Designing an antibody Fv against a BrnT family toxin

The surface covered by this antibody was a patchwork: an N-terminal strand, a helix rich in glutamate and phenylalanine, a pair of loop leucines and the C-terminal tail. It belonged to a BrnT family toxin from an Acidobacteriota bacterium. Every structure and effect on binding described here was a computed prediction, presumably a fair guess, but never a measurement.

Target sequence: MKDVVWNSLKNRSNNSKHGIFFEEASEVFFDLLSLTVTDDKHSWEEKRFITIEETSHGKLIVVFHLETESEIRIFSARKPTKSERLNYEER

Starting Fv: VH: QVQLQQPGAELVKPGASVKVSCKASGYTGDEAMYYWVKQRPGQGLEWIGRIYSLDGSTNYNQKFKGKATLTVDKSSSTAYMQLSSLTSEDSAVYYCAIAVLGPLGVETYWGQGTSVTVSS VL: DIVMTQSQKFMSTSVGDRVSVTCKASQNVRTRFAWYQQKPGQSPKALIYSASNRMSGVPDRFTGSGSGTDFTLTISNVQSEDLAEYFCQQSTGLLTTFGAGTKLELK

Modelled complex:
Amino acid sequence: MKDVVWNSLKNRSNNSKHGIFFEEASEVFFDLLSLTVTDDKHSWEEKRFITIEETSHGKLIVVFHLETESEIRIFSARKPTKSERLNYEER
Amino acid sequence: QVQLQQPGAELVKPGASVKVSCKASGYTGDEAMYYWVKQRPGQGLEWIGRIYSLDGSTNYNQKFKGKATLTVDKSSSTAYMQLSSLTSEDSAVYYCAIAVLGPLGVETYWGQGTSVTVSS
Amino acid sequence: DIVMTQSQKFMSTSVGDRVSVTCKASQNVRTRFAWYQQKPGQSPKALIYSASNRMSGVPDRFTGSGSGTDFTLTISNVQSEDLAEYFCQQSTGLLTTFGAGTKLELK
């Protein structure tokens, strides 16, 4: 089983900056139907991923994470751009 | 392996409430999504709602708002669904399901169902 | 509300046949779509997620196809253990809905 983990200071900073706690963001990983893609721009030394989904609070969010065999580590979460929202809605 | 334990049956009177438990075993993490589904005899499936175990966040089918209340006790890995103001329309099998994060992605497991019978 | 329509309630088949179960969504659900199998006296089990991906342990004779509004579950070389009820499901936004089911029976 994988654990979802994060740095507590980044969590508080992310909420201050984007209005999203990583607790809410982590919901997206338990959605069987979610879309996860590789963040090719930033995957040079370790694989970075992006997951876009709605949370129980009705927000569409973009979650940035790393993955190992035992963990998903969240390092950022924010609202989507217009382009990201349109791409999600056309999927 | 994750397993979900539900009571097999609940017999209740009209106008009362019932609280159906769903205990997860083989999984002790804080992070899981529990789903509740209703199935009346000879009928399809109706989604009731979901609850995220980490923070208790819920999302309900509008049809079941005011009828069902979902809670979770993280320390015991147990989700609960309370049905209120019971009528004969609430007589059904109620399934819980859990989504957990496995090595190859999301894994889902279903309980065997609780048969709720509302009768005087 | 997004209505999921399975136009056939029953389908008759024989072992070895190829059958297709269809489901139509009233609105575009993209690929946020799944197929479930339910055998008599058992809980539902997920077969196909994201319209076309098999769950672990699901035989390759089960194939999901479609996107948007029209979805098909195809069972090739039907086996006796495949005789069950099949439900489609969508989960778009904050709402999950199921089709009414298609029961696969022996001729």

Binder residues carry H: or L: for the heavy or light chain, each numbered sequentially, and residues without a prefix are the target's. At the start, H:Leu101 lay against Phe29, Phe30 and Ile72, while H:Arg50 formed a salt bridge with Glu27 and L:Arg32 paired with Asp31 and Glu53. Each trial was built on the best design so far, the current lead, and compared with it.

1. H:p.Met33Arg, in CDR-H1, was predicted to weaken binding severely. The methionine had rested on Glu27 and Phe30 in the target's helix. The arginine variant could not be placed reliably on the target, so there were no trustworthy contacts to explain the loss. The starting design remained the current lead.

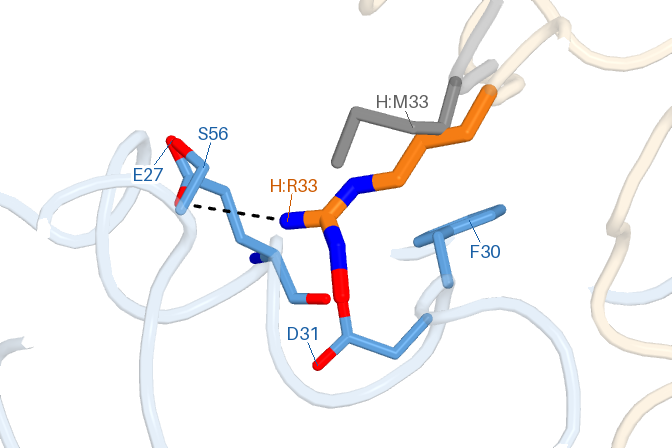
H:p.Met33Arg near Glu27, Phe30, Asp31 and Ser56, with the old side chain gray, the new one orange and target residues blue. Here and below, any dashes link polar atoms that lie close in one sampled model; some don't hold up in repeat predictions, and the text doesn't count them.

2. H:p.Gly102Tyr + L:p.Gly93Arg was predicted to be strongly deleterious. The CDR-H3 glycine had grazed Met1 and Lys2, and the CDR-L3 glycine Glu54. With both enlarged, no convincing complex emerged. Crowding or lost backbone freedom may have been responsible, but neither swap could be blamed individually.

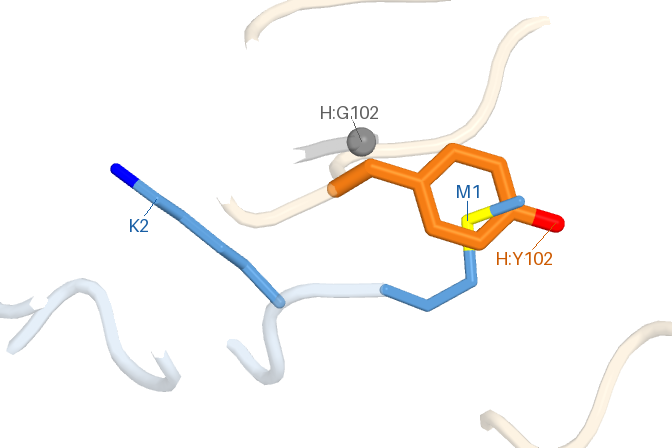
H:p.Gly102Tyr beside Met1 and Lys2, with the variant laid onto the earlier design's pose.

3. With H:p.Glu31Val, in CDR-H1, predicted binding was reduced. The glutamate had touched Phe30 while sitting close to the like charge of Asp3. Valine kept the Phe30 contact, but elsewhere H:Leu101 came away from Ile72 and L:Met55 from Leu32. Removing the charge was apparently not enough.

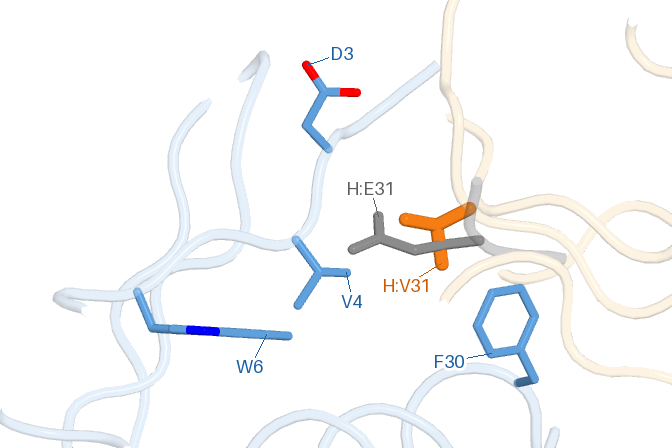
H:p.Glu31Val among Asp3, Val4, Trp6 and Phe30.

4. H:p.Glu31Leu + H:p.Met33Trp was predicted to diminish binding sharply. Both original residues had leaned on Phe30, and the variant had no dependable binding position. Tryptophan may have been too bulky so near the helix, although its effect could not be separated from the leucine's.

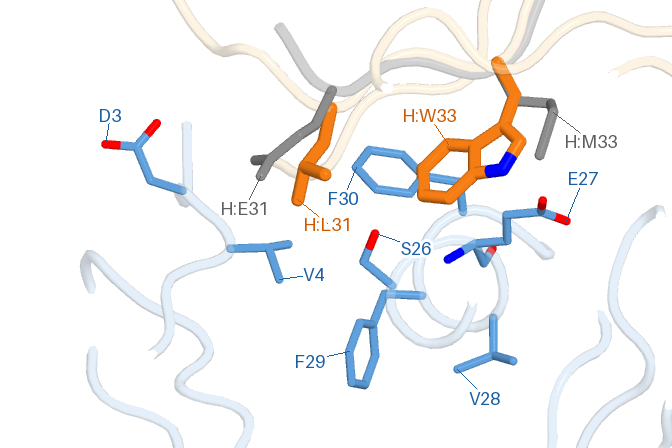
H:p.Glu31Leu + H:p.Met33Trp superimposed on the earlier pose, near Asp3, Val4, Glu27 and Phe30.

5. H:p.Glu31Gln was predicted to boost binding, and this variant became the current lead. Glutamine stayed on Phe30, added contact with Val4 and hydrogen-bonded to the Val4 backbone. The amide probably suited this spot because it kept glutamate's reach, shed the charge beside Asp3 and offered a hydrogen-bond donor, which valine's side chain lacked.

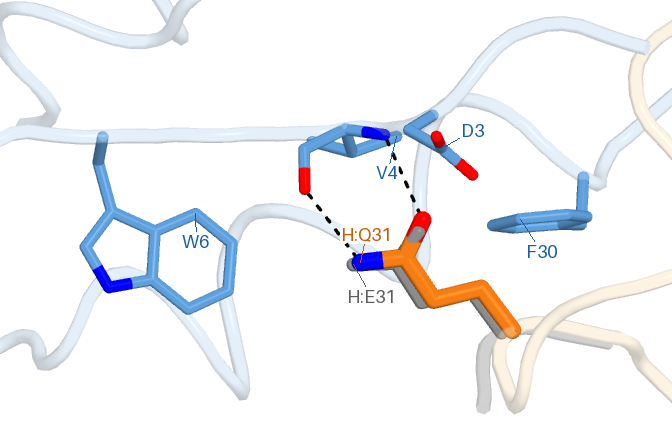
H:p.Glu31Gln with Asp3, Val4, Trp6 and Phe30.

6. Predicted binding improved with H:p.Asp55Ile + H:p.Val106Thr, and both swaps were carried forward. In CDR-H2, an aspartate close to the acidic Glu27 gave way to an isoleucine lying along Glu23 and Glu24, while H:Ser57 gained a hydrogen bond to Glu27. In CDR-H3, valine had touched Phe30 and Leu32; threonine, similar in shape, kept Leu32 and hydrogen-bonded to the Phe29 backbone. Relieved repulsion, the new hydroxyl or both could have supplied the gain.

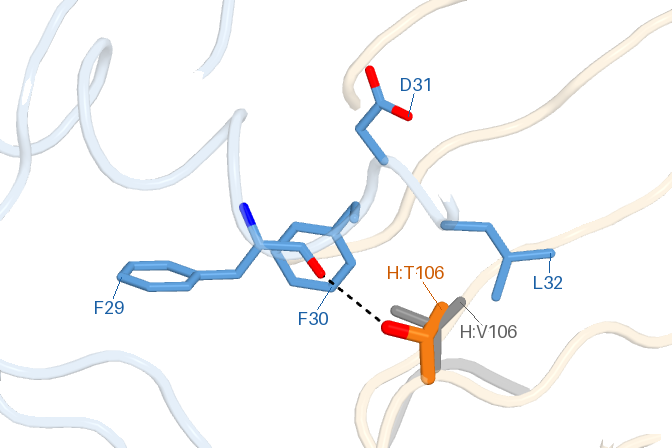
H:p.Val106Thr beside Phe29, Phe30, Asp31 and Leu32.

7. H:p.Arg50Asn + L:p.Ser91Thr was predicted to weaken binding greatly. In the current lead, this CDR-H2 arginine formed salt bridges with Glu27 and Asp31 and a hydrogen bond with Ser56. The shorter, neutral asparagine made no lasting contact. In CDR-L3, threonine settled against Asp31 and Leu33, where serine had only brushed Leu33, and the binder shifted on the target. Losing a positive charge beside the acids was a plausible cause, though not tested alone.

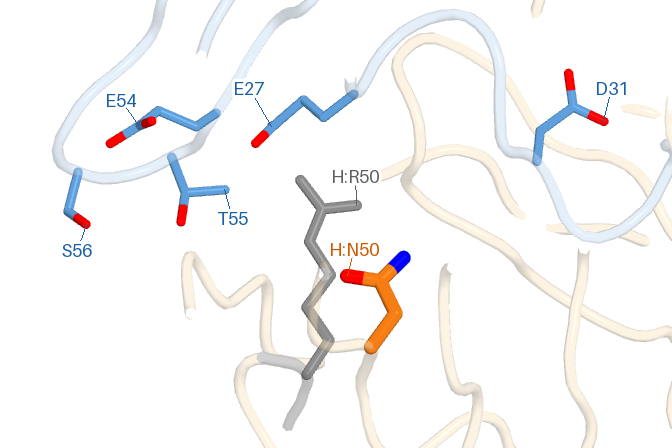
H:p.Arg50Asn near Glu27, Asp31 and Ser56.

8. H:p.Met33Asn + L:p.Arg32Asp was predicted to be deleterious. Asparagine gave up methionine's contact with Glu27 but stayed on Phe30 and hydrogen-bonded to its backbone. In CDR-L1, the charge reversal traded salt bridges with Asp31 and Glu53 for a pairing with Arg91, and contacts with Leu33 and Tyr88 disappeared. That looked like a poor exchange, but the heavy-chain swap may also have contributed.

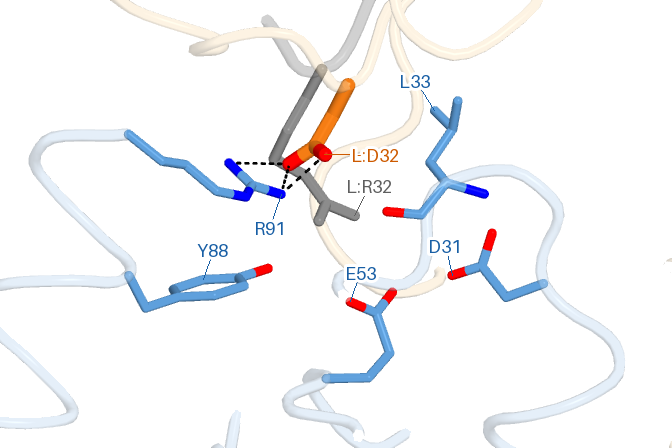
L:p.Arg32Asp among Asp31, Leu33, Glu53, Tyr88 and Arg91.

9. For H:p.Tyr35Ser + H:p.Arg50Asn, predicted binding was reduced. The CDR-H1 tyrosine had hydrogen-bonded to the Phe30 backbone, and the arginine had engaged Glu27, Asp31 and Ser56. Neither smaller replacement stayed in touch with the target. The recurrence of H:Asn50 in a losing pair suggested, without proving, that the arginine mattered in this design.

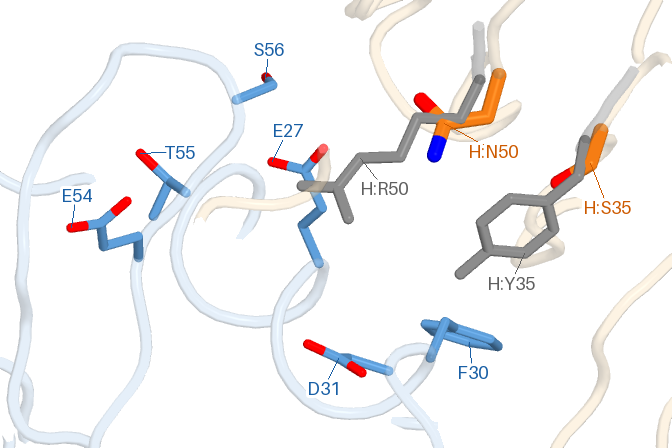
H:p.Tyr35Ser + H:p.Arg50Asn near Glu27, Phe30, Asp31 and Ser56.

10. H:p.Gln31Glu + L:p.Thr31Asn was predicted to diminish binding. Glutamate brought the negative charge back beside Asp3 and lost the hold on Val4. In CDR-L1, threonine had shared a backbone hydrogen bond with Arg91, whereas asparagine merely skimmed Leu33 and Arg91. Undoing the swap from trial 5 could have been enough, so the light chain's share remained uncertain.

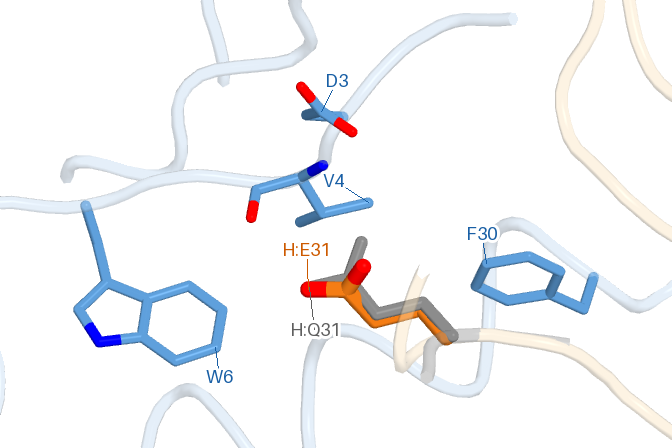
H:p.Gln31Glu beside Asp3, Val4, Trp6 and Phe30.

11. H:p.Gly29Phe, in CDR-H1, was predicted to be neutral and was not kept. Neither residue made steady contact, so the added ring presumably found nothing useful to cover. The salt bridge between H:Arg50 and Asp31 also dropped out, at no evident cost.

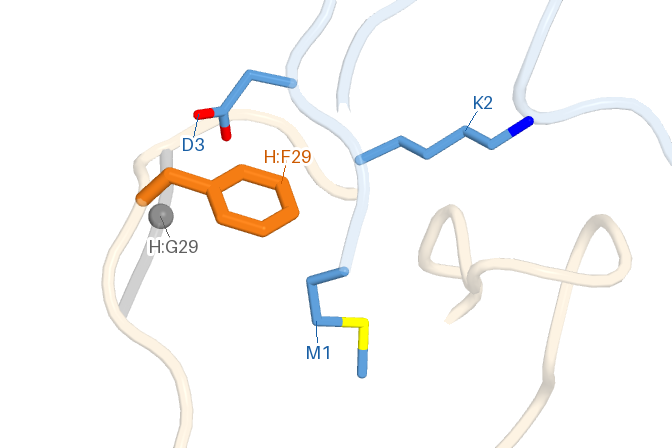
H:p.Gly29Phe with Met1, Lys2 and Asp3.

12. H:p.Met33Arg + H:p.Thr108Leu was predicted to strengthen binding, and both swaps entered the current lead. Where methionine had rested on Glu27 and Phe30, arginine lay against Glu27 and Asp31 and took over their salt bridges from H:Arg50. H:Thr106 gained contact with Phe30, although H:Tyr35 lost its hydrogen bond there. Position H:108, in CDR-H3, had no stable contact before or after. Yet this same arginine had fared very badly in trial 1. Its value apparently depended on context, whether an indirect effect of H:Leu108 or the swaps adopted in between.

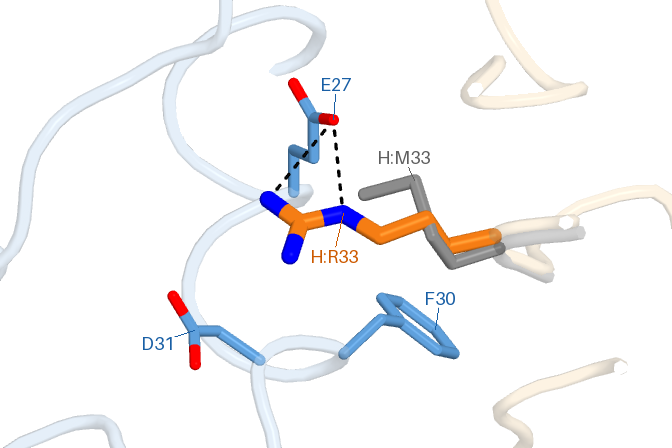
H:p.Met33Arg with Glu27, Phe30 and Asp31.

13. H:p.Tyr52Phe, in CDR-H2, left predicted binding essentially unchanged, and the tyrosine stayed. Removing the hydroxyl cost a hydrogen bond to Ser26, but the ring still covered Ser26, Glu27 and Phe30. The ring therefore seemed to be doing most of the work.

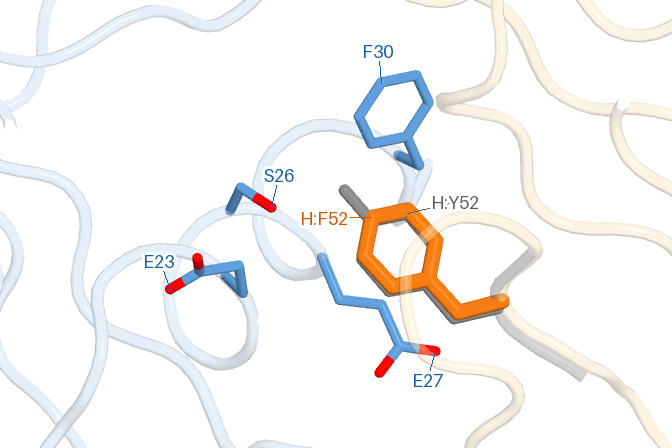
H:p.Tyr52Phe near Glu23, Ser26, Glu27 and Phe30.

14. L:p.Ser91Ile was predicted to be neutral, so the current lead stood. Isoleucine turned a glancing touch on Leu33 into real hydrophobic packing, and L:Tyr49 also reached Leu33. However, L:Arg32 lost its salt bridge with Asp31 and its bond to the Leu33 backbone, while gaining a bond to Tyr88. Gains and losses may have cancelled.

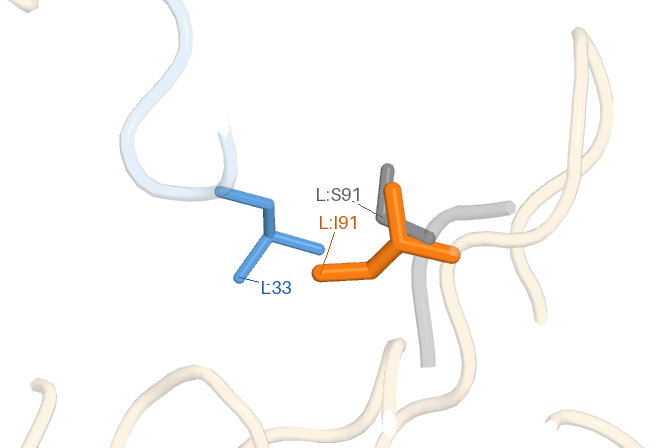
L:p.Ser91Ile beside Leu33.

15. L:p.Arg32Leu was predicted to weaken binding. Leucine still met Leu33 and also touched Arg91, but it could supply neither the salt bridges with Asp31 and Glu53 nor the hydrogen bond to the Leu33 backbone. Made alone, this swap supported what trial 8 had hinted: the site seemed to need arginine's charge and hydrogen bonding, beyond simple packing.

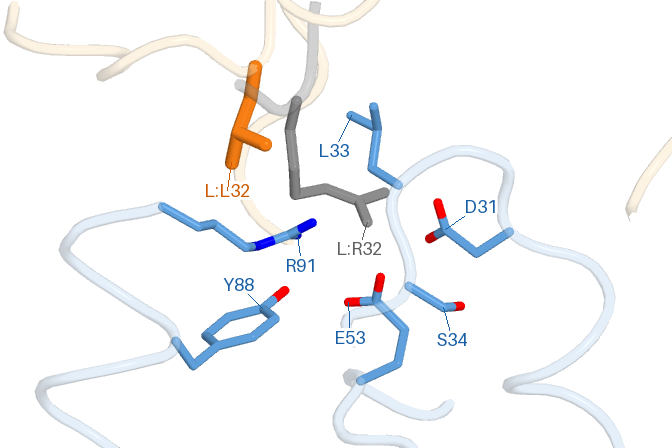
L:p.Arg32Leu among Asp31, Leu33, Glu53 and Arg91.

16. After L:p.Gly93Ser, predicted binding was about the same, and glycine was retained. Glycine had hardly reached Glu54, whereas serine hydrogen-bonded to it and to the Thr55 backbone. Next door, L:Leu94 lost contact with Ser56. The new bonds perhaps did little more than replace bonds to water.

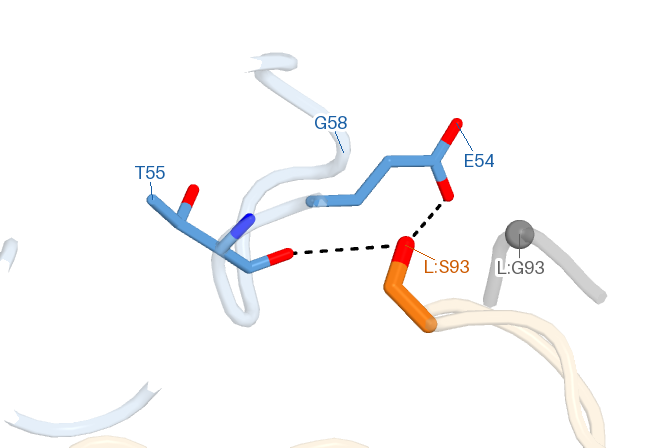
L:p.Gly93Ser near Glu54, Thr55 and Gly58.

17. H:p.Gly29Phe + H:p.Tyr52Phe was predicted to be neutral, as each swap had been separately, and neither was adopted. H:Phe29 just brushed Met1, while H:Phe52 kept Glu27 and Phe30 but let go of Ser26. Contact with Ser26 again appeared dispensable.

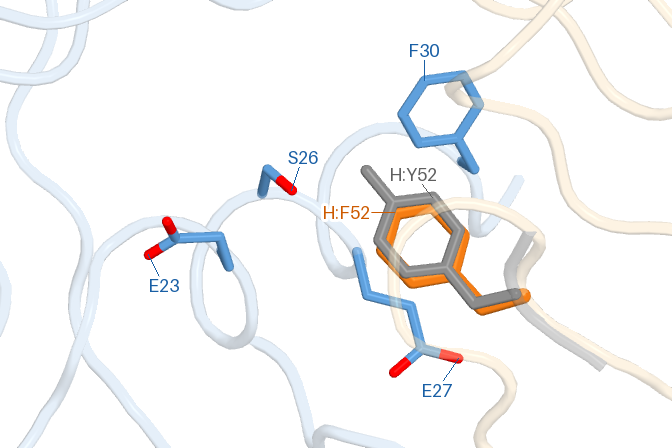
H:p.Tyr52Phe with Glu23, Ser26, Glu27 and Phe30.

18. L:p.Asn28Tyr, in CDR-L1, made no appreciable difference to predicted binding and was left out. Neither asparagine nor tyrosine engaged the target consistently, which suggested that the position lay outside the working interface.

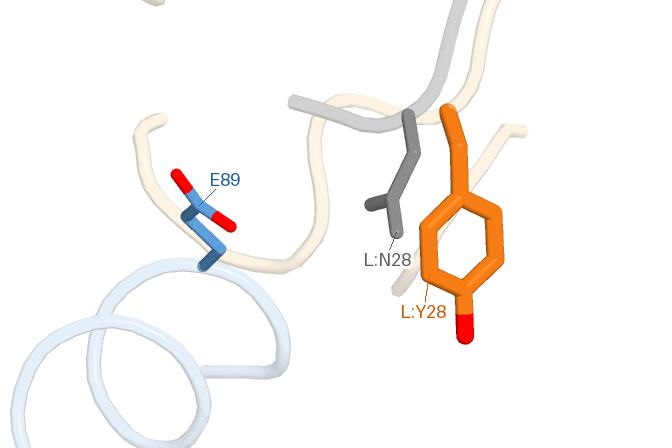
L:p.Asn28Tyr shown with Glu89.

The best design overall came from trial 12 and carried H:p.Glu31Gln + H:p.Met33Arg + H:p.Asp55Ile + H:p.Val106Thr + H:p.Thr108Leu, with the light chain unaltered. Its predicted binding was greatly improved over the start, and its interface was modelled with confidence.

Final Fv: VH: QVQLQQPGAELVKPGASVKVSCKASGYTGDQARYYWVKQRPGQGLEWIGRIYSLIGSTNYNQKFKGKATLTVDKSSSTAYMQLSSLTSEDSAVYYCAIAVLGPLGTELYWGQGTSVTVSS VL: DIVMTQSQKFMSTSVGDRVSVTCKASQNVRTRFAWYQQKPGQSPKALIYSASNRMSGVPDRFTGSGSGTDFTLTISNVQSEDLAEYFCQQSTGLLTTFGAGTKLELK

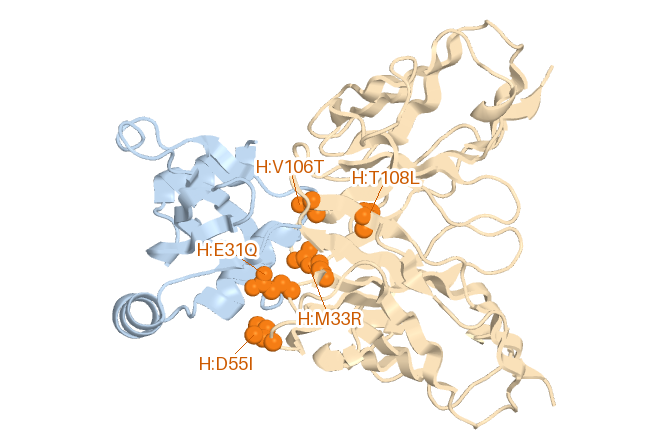
The whole final complex, with the target pale blue, the binder pale orange and side chains that differ from the start as orange spheres.

So what did this target want from a binder? The predictions favored hydrophobic cover for Phe29, Phe30 and Leu32, supplied by H:Leu101, L:Tyr49, L:Met55 and an aromatic ring at H:52, either tyrosine or phenylalanine. Around that core, they favored arginines facing the acids: L:Arg32 at Asp31 and Glu53, and H:Arg33 at Glu27 and Asp31, the latter only in company with the other heavy-chain swaps. They also favored neutral polar side chains that could reach the target's backbone, most clearly H:Gln31 at Val4. H:Thr106 played that role at Phe29, though its predicted benefit came jointly with the nonpolar H:Ile55. L:Arg30 and L:Thr31 held the C-terminal tail.

The predictions argued against glutamate or valine at H:31, against replacing L:Arg32 and, less directly, against an acid at H:55 or the loss of H:Arg50. The pairs containing a large ring at H:33 or H:102 fared very poorly. Extra contacts from L:91 or L:93, and aromatic rings at the outlying H:29 or L:28, brought no predicted gain.